Substitutions in a nanobody directed at 7-carboxy-7-deazaguanine synthase

The target is 7-carboxy-7-deazaguanine synthase from a Chthoniobacterales bacterium, or possibly one domain of it: MRYPLAPNPIFWTIQGEGHLRGQQMCFVRLAGCSVGCPGCDTDYRKQEMATPEEIAARADAIVPANARERWVWLTGGEPTDHKLPELIAALRERRFSIALATSGHREVVAEVDWLSVSPHHPEKWVQLSGSEVKIVPGLNGFGIEDFRKARPDEQTQFVYRFVQPLSIGKQEDAESLRTCLEFLRGEPEWRLSRQDHHYWNVA

The starting binder is a nanobody of 117 residues: EVQLVESGGGLVQPGGSLRLSCVGSGRISSSLEMGWYRQAPGQEPEFLARITDDGFTYYADSVKGRFTISRDLAKSTVYLQMDYLKPEDTAVYYCNALIPYTFKVAWGQGTQVTVSS

Computed backbone of the complex, before any changes:
Amino acid sequence: MRYPLAPNPIFWTIQGEGHLRGQQMCFVRLAGCSVGCPGCDTDYRKQEMATPEEIAARADAIVPANARERWVWLTGGEPTDHKLPELIAALRERRFSIALATSGHREVVAEVDWLSVSPHHPEKWVQLSGSEVKIVPGLNGFGIEDFRKARPDEQTQFVYRFVQPLSIGKQEDAESLRTCLEFLRGEPEWRLSRQDHHYWNVA
Amino acid sequence: EVQLVESGGGLVQPGGSLRLSCVGSGRISSSLEMGWYRQAPGQEPEFLARITDDGFTYYADSVKGRFTISRDLAKSTVYLQMDYLKPEDTAVYYCNALIPYTFKVAWGQGTQVTVSS
Repeated sequence: MRYPLAPNPIFWTIQGEGHLRGQQMCFVRLAGCSVGCPGCDTDYRKQEMATPEEIAARADAIVPANARERWVWLTGGEPTDHKLPELIAALRERRFSIALATSGHREVVAEVDWLSVSPHHPEKWVQLSGSEVKIVPGLNGFGIEDFRKARPDEQTQFVYRFVQPLSIGKQEDAESLRTCLEFLRGEPEWRLSRQDHHYWNVA
Repeated sequence: EVQLVESGGGLVQPGGSLRLSCVGSGRISSSLEMGWYRQAPGQEPEFLARITDDGFTYYADSVKGRFTISRDLAKSTVYLQMDYLKPEDTAVYYCNALIPYTFKVAWGQGTQVTVSS
């Protein structure tokens, strides 16, 4: 099986978001739909394609020899638009721990070590459990309460819950940050996540 | 397969106490989070309490101060101590668990609690 890769698809960096913030890890960025998914604007004619073994070898080659952790952060467009088991198996053969980042538009059927869910549309949010959830006020025009009305907290099960300010490009939106901070005043179970890699000027 | 079995329900007078237990099999001993819910006939399920594997607890306002969640990791068991019970606490009580790797939620079959004179 071959997977479409996003530009600059495989790199070593510092995770800037969520519970794993501050950890060094390998990002593997898949492109959206490999078969011209409706609504996808990616030009697949120019996308790099790679096998699970090629992806795993590239990820392995960039891990520093003395790295404390061997994580892959599997992300990109929407990784769950692809059949992931073969890729996950190849990565595990290279002794990686696997984190999956998804919008939660599809139920995750793959087994992973960390599941990060960041819903983009309240009515399309179906993955209601995981390691963490990150709600981004302003994303696609939705606020925090739009997501919580569609999926009340009692109907979800995540170990960690974050609100994260929207970024436009590399600039954090001030109104989104204000919304996050106001929400947190009444919600002590929730935490703030920021896209700190933007401030660190890393890949 | 992961299974959860609740016990400790029964009939109790108002003001009384009960301790519910939920024993898990399979991967439950490594569950990421466990919780308690209840459902009265004709009502939506109501969240009561949850506990993470590192001991963080959270309670619904309706039971805060009266109910206490705890767990024994060695026995793969979660408990719900219920004090100062009221007739409105009458319901079927369910436990659940968040399972690592699959991130599926497993549910027990429930235990009846009836608070009545």

The site combines target strands, bearing Trp114, Leu115, Tyr160 and Arg161, with loops rich in acidic residues. The nanobody's third binding loop, CDR3, lies along target residues 111 to 115 and reaches Gln157. CDR1 meets the target's Glu111 and Val159, CDR2 faces its Glu189, and the framework touches its Glu154. Residues are numbered sequentially along each chain, not by an antibody scheme.

All structures and verdicts on binding here are computed predictions, and none has been tested by experiment. Each step makes one substitution in the working design, the best so far, which at first is the starting nanobody.

Does glutamate in place of Tyr101 confer improved recognition of the target? This CDR3 tyrosine rests against the target's Glu111 and Asp113, and its backbone hydrogen-bonds to that of Val112. No, predicted recognition worsens greatly, and tyrosine stays. The backbone bond survives, but the new carboxylate sits beside two acidic side chains. The nanobody shifts, losing the hydrogen bond from its Tyr37 to target Glu154 and the salt bridge from its Arg50 to target Glu189. Charge repulsion is the likely cause.

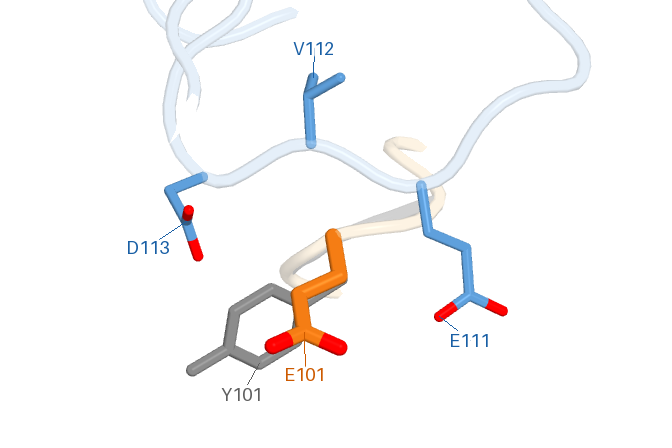
Glutamate (orange) in place of the binder's Tyr101 (gray), with target Glu111, Val112 and Asp113 in blue. Dashes in these pictures mark polar contacts in a single prediction; only those that persist from model to model count as bonds in the text.

Is leucine in place of Ala97 harmful or helpful? The alanine, in CDR3, only grazes target Gln157. Harmful, the prediction suggests, so alanine is kept. Leucine makes no more of that contact, while the binder's Leu32 loses its packing with target Val159 and its Tyr37 loses the bond to target Glu154. The added bulk may disturb how neighbouring residues settle.

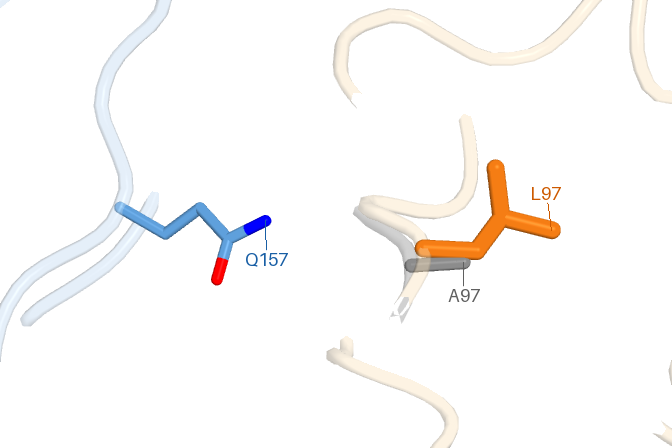
Leucine in place of the binder's Ala97, beside target Gln157.

True or false: histidine in place of Phe103 would cost the binder some of its binding? This CDR3 ring nestles among the target's Val112, Asp113, Trp114, Leu115, Gly130 and Ser131, and its backbone hydrogen-bonds to Ser129. True, and the predicted loss is large, so phenylalanine remains. The variant cannot be placed reliably on the target. A smaller, more polar ring probably makes a poor filling for a pocket lined partly with hydrophobic residues.

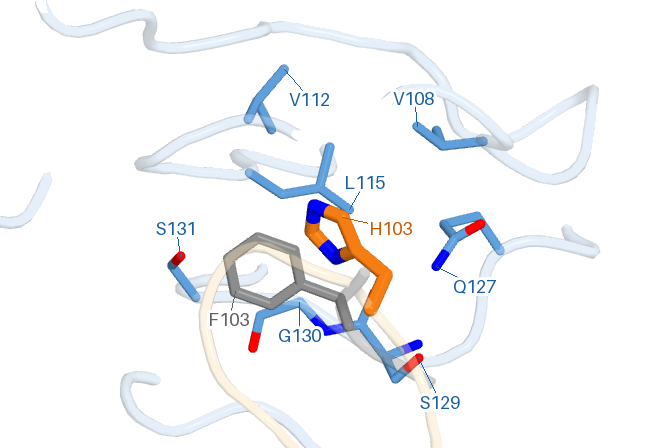
Histidine in place of the binder's Phe103, laid onto the earlier pose, among target residues including Val112, Leu115, Ser129 and Gly130.

Does phenylalanine in place of Asp53 improve recognition? The aspartate, in CDR2, has no lasting contact with the target. Yes, predicted recognition improves, and Phe53 joins the working design. The ring lies against target Val159. That contact need not be the reason, however: the substitution also removes a negative charge near an acidic site, which may be enough by itself.

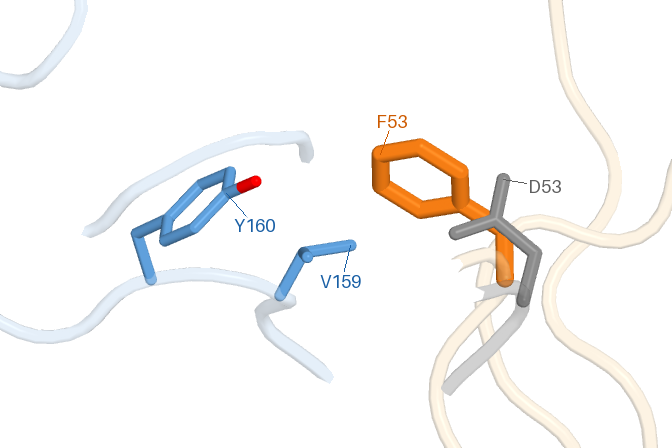
Phenylalanine in place of the binder's Asp53, with target Val159 and Tyr160.

Is proline in place of Leu98 harmful or helpful? In the working design, this CDR3 leucine lightly brushes the target's Ser129, Gly130, Gln157 and Val159. Very harmful, according to the prediction, and leucine stays. No dependable bound arrangement emerges. Proline restricts the backbone and lacks an amide hydrogen, so it may distort the base of the loop that presents the binder's Tyr101 and Phe103.

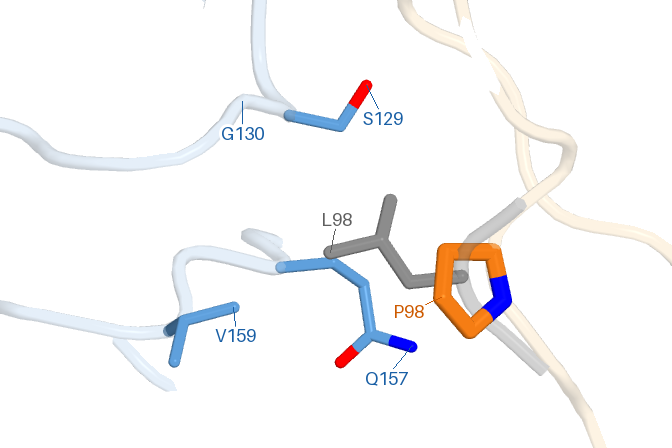
Proline in place of the binder's Leu98, laid onto the earlier pose, with target Ser129, Gly130, Gln157 and Val159.

True or false: tyrosine in place of Lys104 would weaken binding? This CDR3 lysine forms a salt bridge with target Glu107 in the starting model, though in the working design the two hardly meet. True, predicted binding falls sharply, and lysine is retained. The variant's position on the target becomes uncertain. Losing a positive charge near acidic loops could matter, as could fitting in a bulky ring, but so faint a contact does not explain the size of the loss.

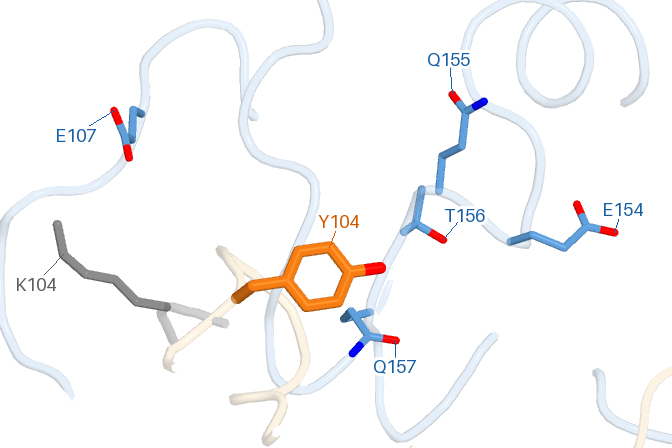
Tyrosine in place of the binder's Lys104, laid onto the earlier pose, with target residues including Glu107, Glu154 and Gln157.

Does valine in place of Leu98 confer better recognition? The binder's leucine still skims target Ser129, Gly130, Gln157 and Val159. No, predicted recognition is far worse, and the substitution is dropped. Valine does pack against target Gln157, so the contacts alone do not account for this. Its branching next to the backbone may suit the loop's shape less well than leucine's longer, more flexible side chain.

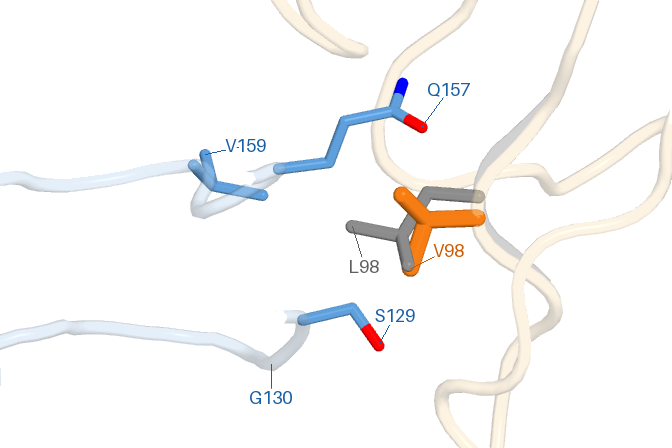
Valine in place of the binder's Leu98, with target Ser129, Gly130, Gln157 and Val159.

Is lysine in place of Tyr58 harmful or helpful? The tyrosine, in CDR2, leans on target Glu189. Helpful, by the prediction, and Lys58 is carried forward. Lysine forms a salt bridge with that glutamate. The binder's Phe56 now also packs against it, and the binder's Arg27 regains the salt bridge to target Glu111 seen at the start. A complementary charge probably suits this acidic patch better than an aromatic ring does.

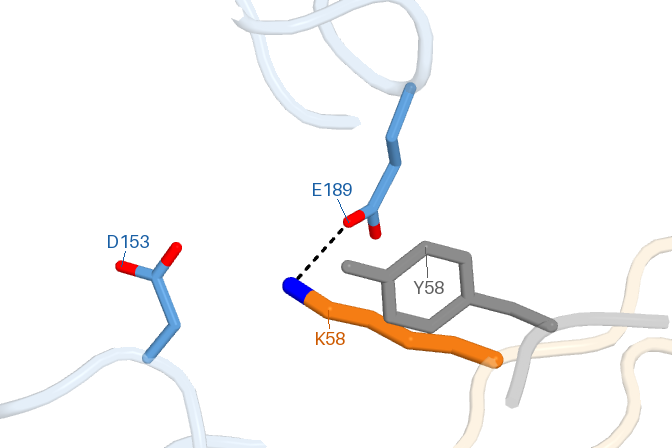
Lysine in place of the binder's Tyr58, with target Asp153 and Glu189.

True or false: leucine in place of Glu33 would cost some binding? This CDR1 glutamate makes only glancing contact with the target's Gln157, Phe158 and Val159. False; the nanobody gains predicted binding, and Leu33 enters the working design. Leucine settles against target Gln157 and Phe158, and the binder's Tyr37 takes over from its Asn96 in hydrogen-bonding to Gln157. The likely benefit is that a nonpolar side chain replaces a charge that is costly to bury.

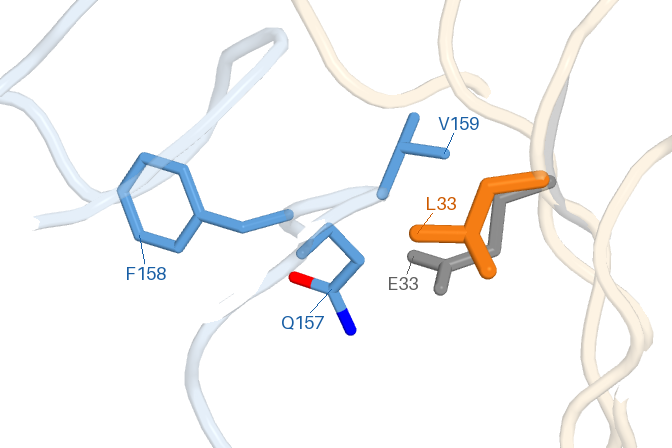
Leucine in place of the binder's Glu33, with target Gln157, Phe158 and Val159.

Does alanine in place of Phe53 improve recognition? The binder's ring currently rests on target Val159. No; predicted recognition is essentially unaffected, and Phe53 stays. Alanine makes no consistent contact, so the ring's packing appears dispensable. This suggests that the earlier gain here owes more to removing aspartate.

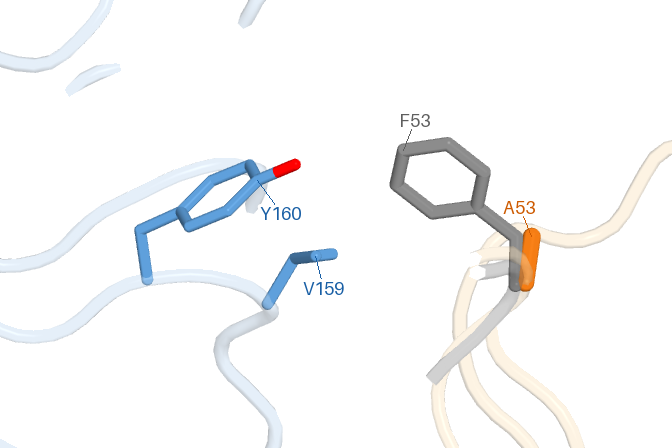
Alanine in place of the binder's Phe53, with target Val159 and Tyr160.

Is tryptophan in place of Phe53, the binder's ring against target Val159, harmful or helpful? Neither, apparently: predicted binding is about the same, and the working design is unchanged. Tryptophan exchanges that packing for a hydrogen bond to target Tyr160. Such a bond may add little when water could satisfy the same groups.

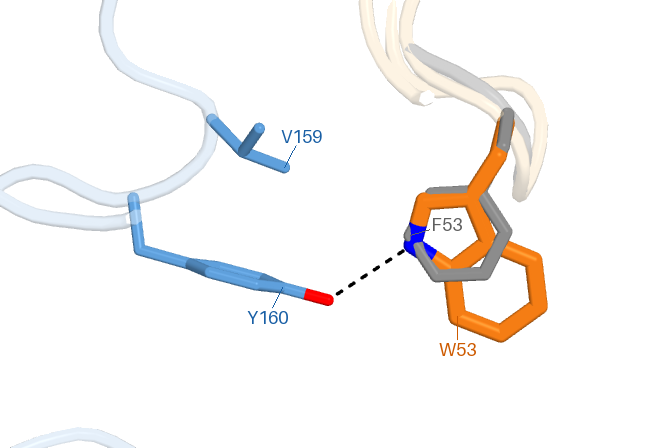
Tryptophan in place of the binder's Phe53, with target Val159 and Tyr160.

True or false: tyrosine in place of Phe56 would reduce binding? This CDR2 phenylalanine lies against target Glu189. False; predicted binding is retained at about the same level, and Phe56 is kept. Tyrosine packs against the same glutamate, so the shared ring presumably supplies the contact and the hydroxyl adds little.

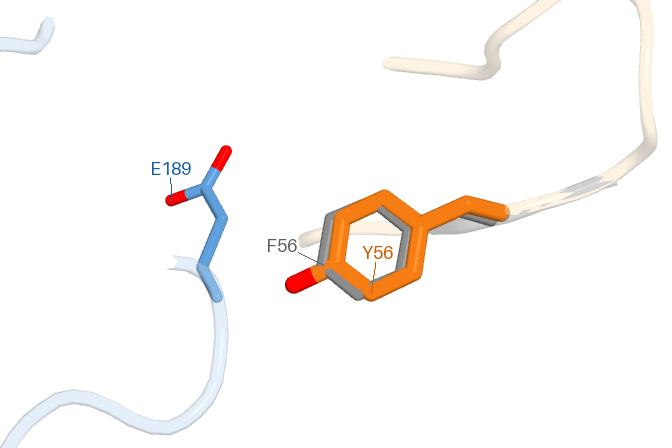
Tyrosine in place of the binder's Phe56, beside target Glu189.

Does arginine in place of Phe53 confer improved recognition? The binder's phenylalanine again starts out against target Val159. No; predicted recognition hardly moves, and phenylalanine remains. Arginine finds no stable partner. Even near an acidic site, a positive charge seems to bring little merely by being present.

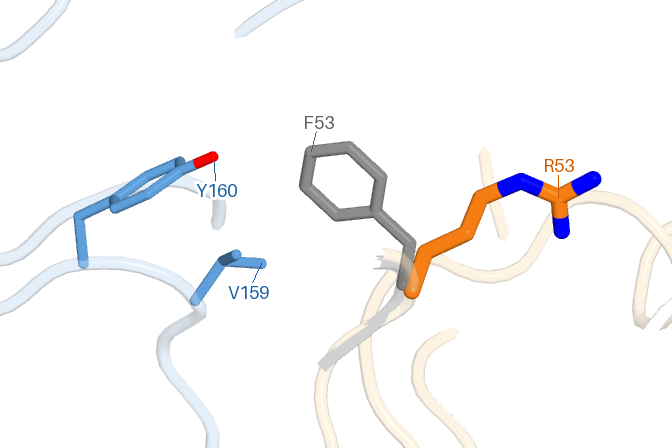
Arginine in place of the binder's Phe53, with target Val159 and Tyr160.

Is serine in place of Leu98 harmful or helpful? The binder's leucine sits at the fringe of target Ser129, Gly130, Gln157 and Val159. Harmful, as modelled, so leucine stays. Serine holds no regular contact with the target, and a new hydrogen bond from the binder's Arg50 to the backbone of target Asp153 does not compensate. The loss is milder than with proline or valine, perhaps because serine gives up leucine's nonpolar bulk without also constraining the backbone.

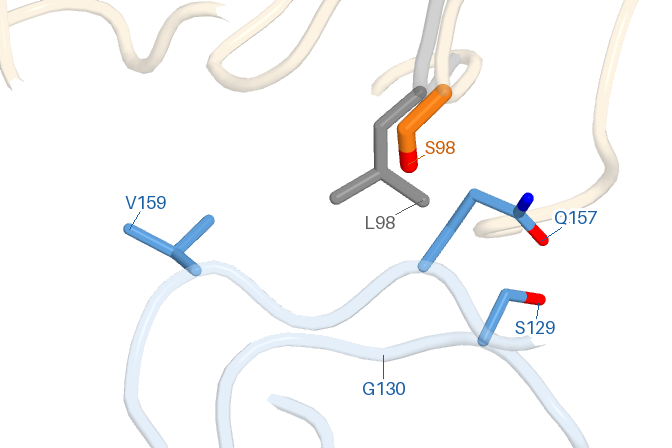
Serine in place of the binder's Leu98, with target Ser129, Gly130, Gln157 and Val159.

True or false: valine in place of the binder's Phe53, which touches target Val159, would cost some binding? False; predicted binding holds about level, and the working design keeps Phe53. Valine has no persistent contact with the target. With small, branched, aromatic and positive side chains all faring alike, the absence of aspartate looks like what matters here.

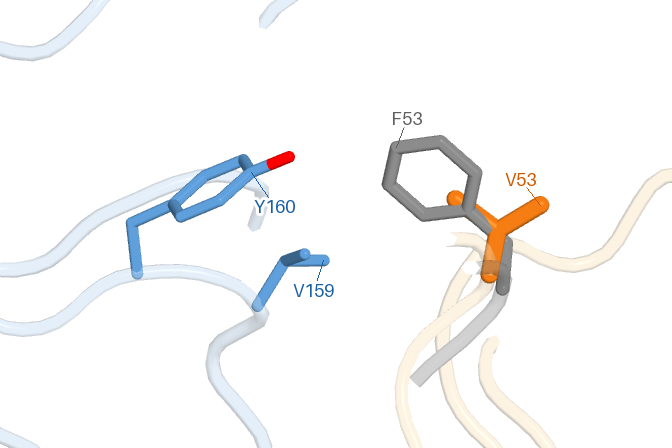
Valine in place of the binder's Phe53, with target Val159 and Tyr160.

Does arginine in place of Lys58 improve recognition? The binder's lysine pairs with target Glu189. No; predicted recognition is much the same, and lysine is retained. Arginine forms salt bridges with the target's Asp153, Glu154 and Glu189, and the binder's Arg50 gains a hydrogen bond to the Asp153 backbone. The new side chain also approaches the target's Arg148 and Arg161, so repulsion may offset the added attraction.

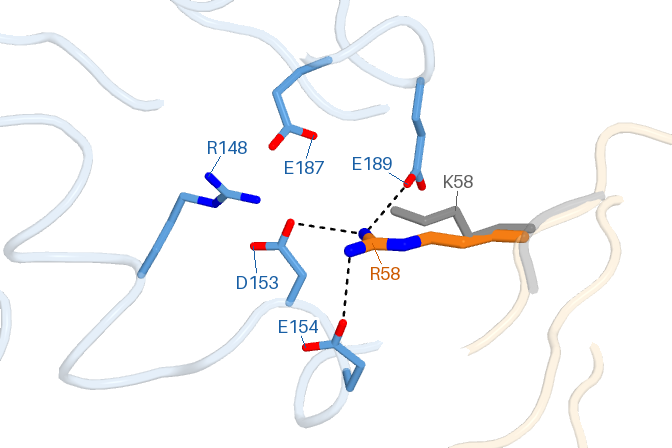
Arginine in place of the binder's Lys58, with target Arg148, Asp153, Glu154, Glu187 and Glu189.

The best design overall carries leucine in place of Glu33, phenylalanine in place of Asp53 and lysine in place of Tyr58. Its interface is modelled with confidence, and its predicted binding is far better than that of the starting nanobody.

Its sequence is: EVQLVESGGGLVQPGGSLRLSCVGSGRISSSLLMGWYRQAPGQEPEFLARITFDGFTKYADSVKGRFTISRDLAKSTVYLQMDYLKPEDTAVYYCNALIPYTFKVAWGQGTQVTVSS

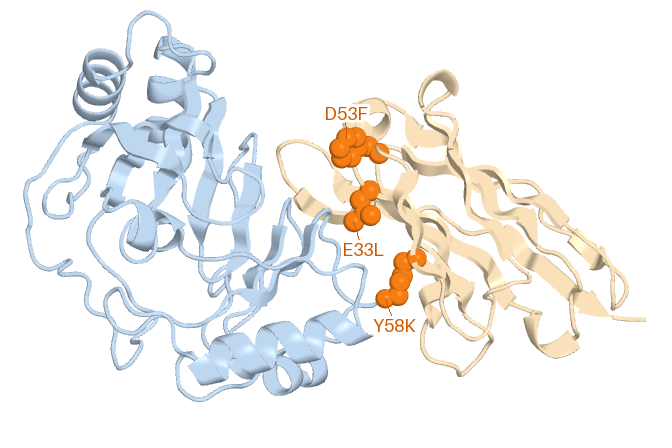
The whole final complex, with the target in pale blue, the binder in pale orange and the substituted Leu33, Phe53 and Lys58 side chains as orange spheres.

Against this target, the predictions favor a binder that preserves its CDR3. That means a hydrophobic ring at 103 for the pocket around target Val112 and Leu115, tyrosine at 101 against target Glu111, and lysine at 104 near target Glu107. At the loop's base, they prefer a small alanine at 97 and leucine at 98, even though these touch the target only lightly. Beyond CDR3, they favor a nonpolar side chain at binder position 33, against target Gln157 and Phe158, and a positive one at 58, either lysine or arginine, to pair with target Glu189. Binder position 56 accepts phenylalanine or tyrosine, and 53 accepts every replacement tried for aspartate.

The predictions weigh against acidic side chains at binder positions 33, 53 and 101, leucine's bulk at 97, proline, valine or serine at 98, histidine at 103 and tyrosine at 104. On this acidic surface, they appear to reward well-placed charge and an undisturbed CDR3 more than additional contacts as such.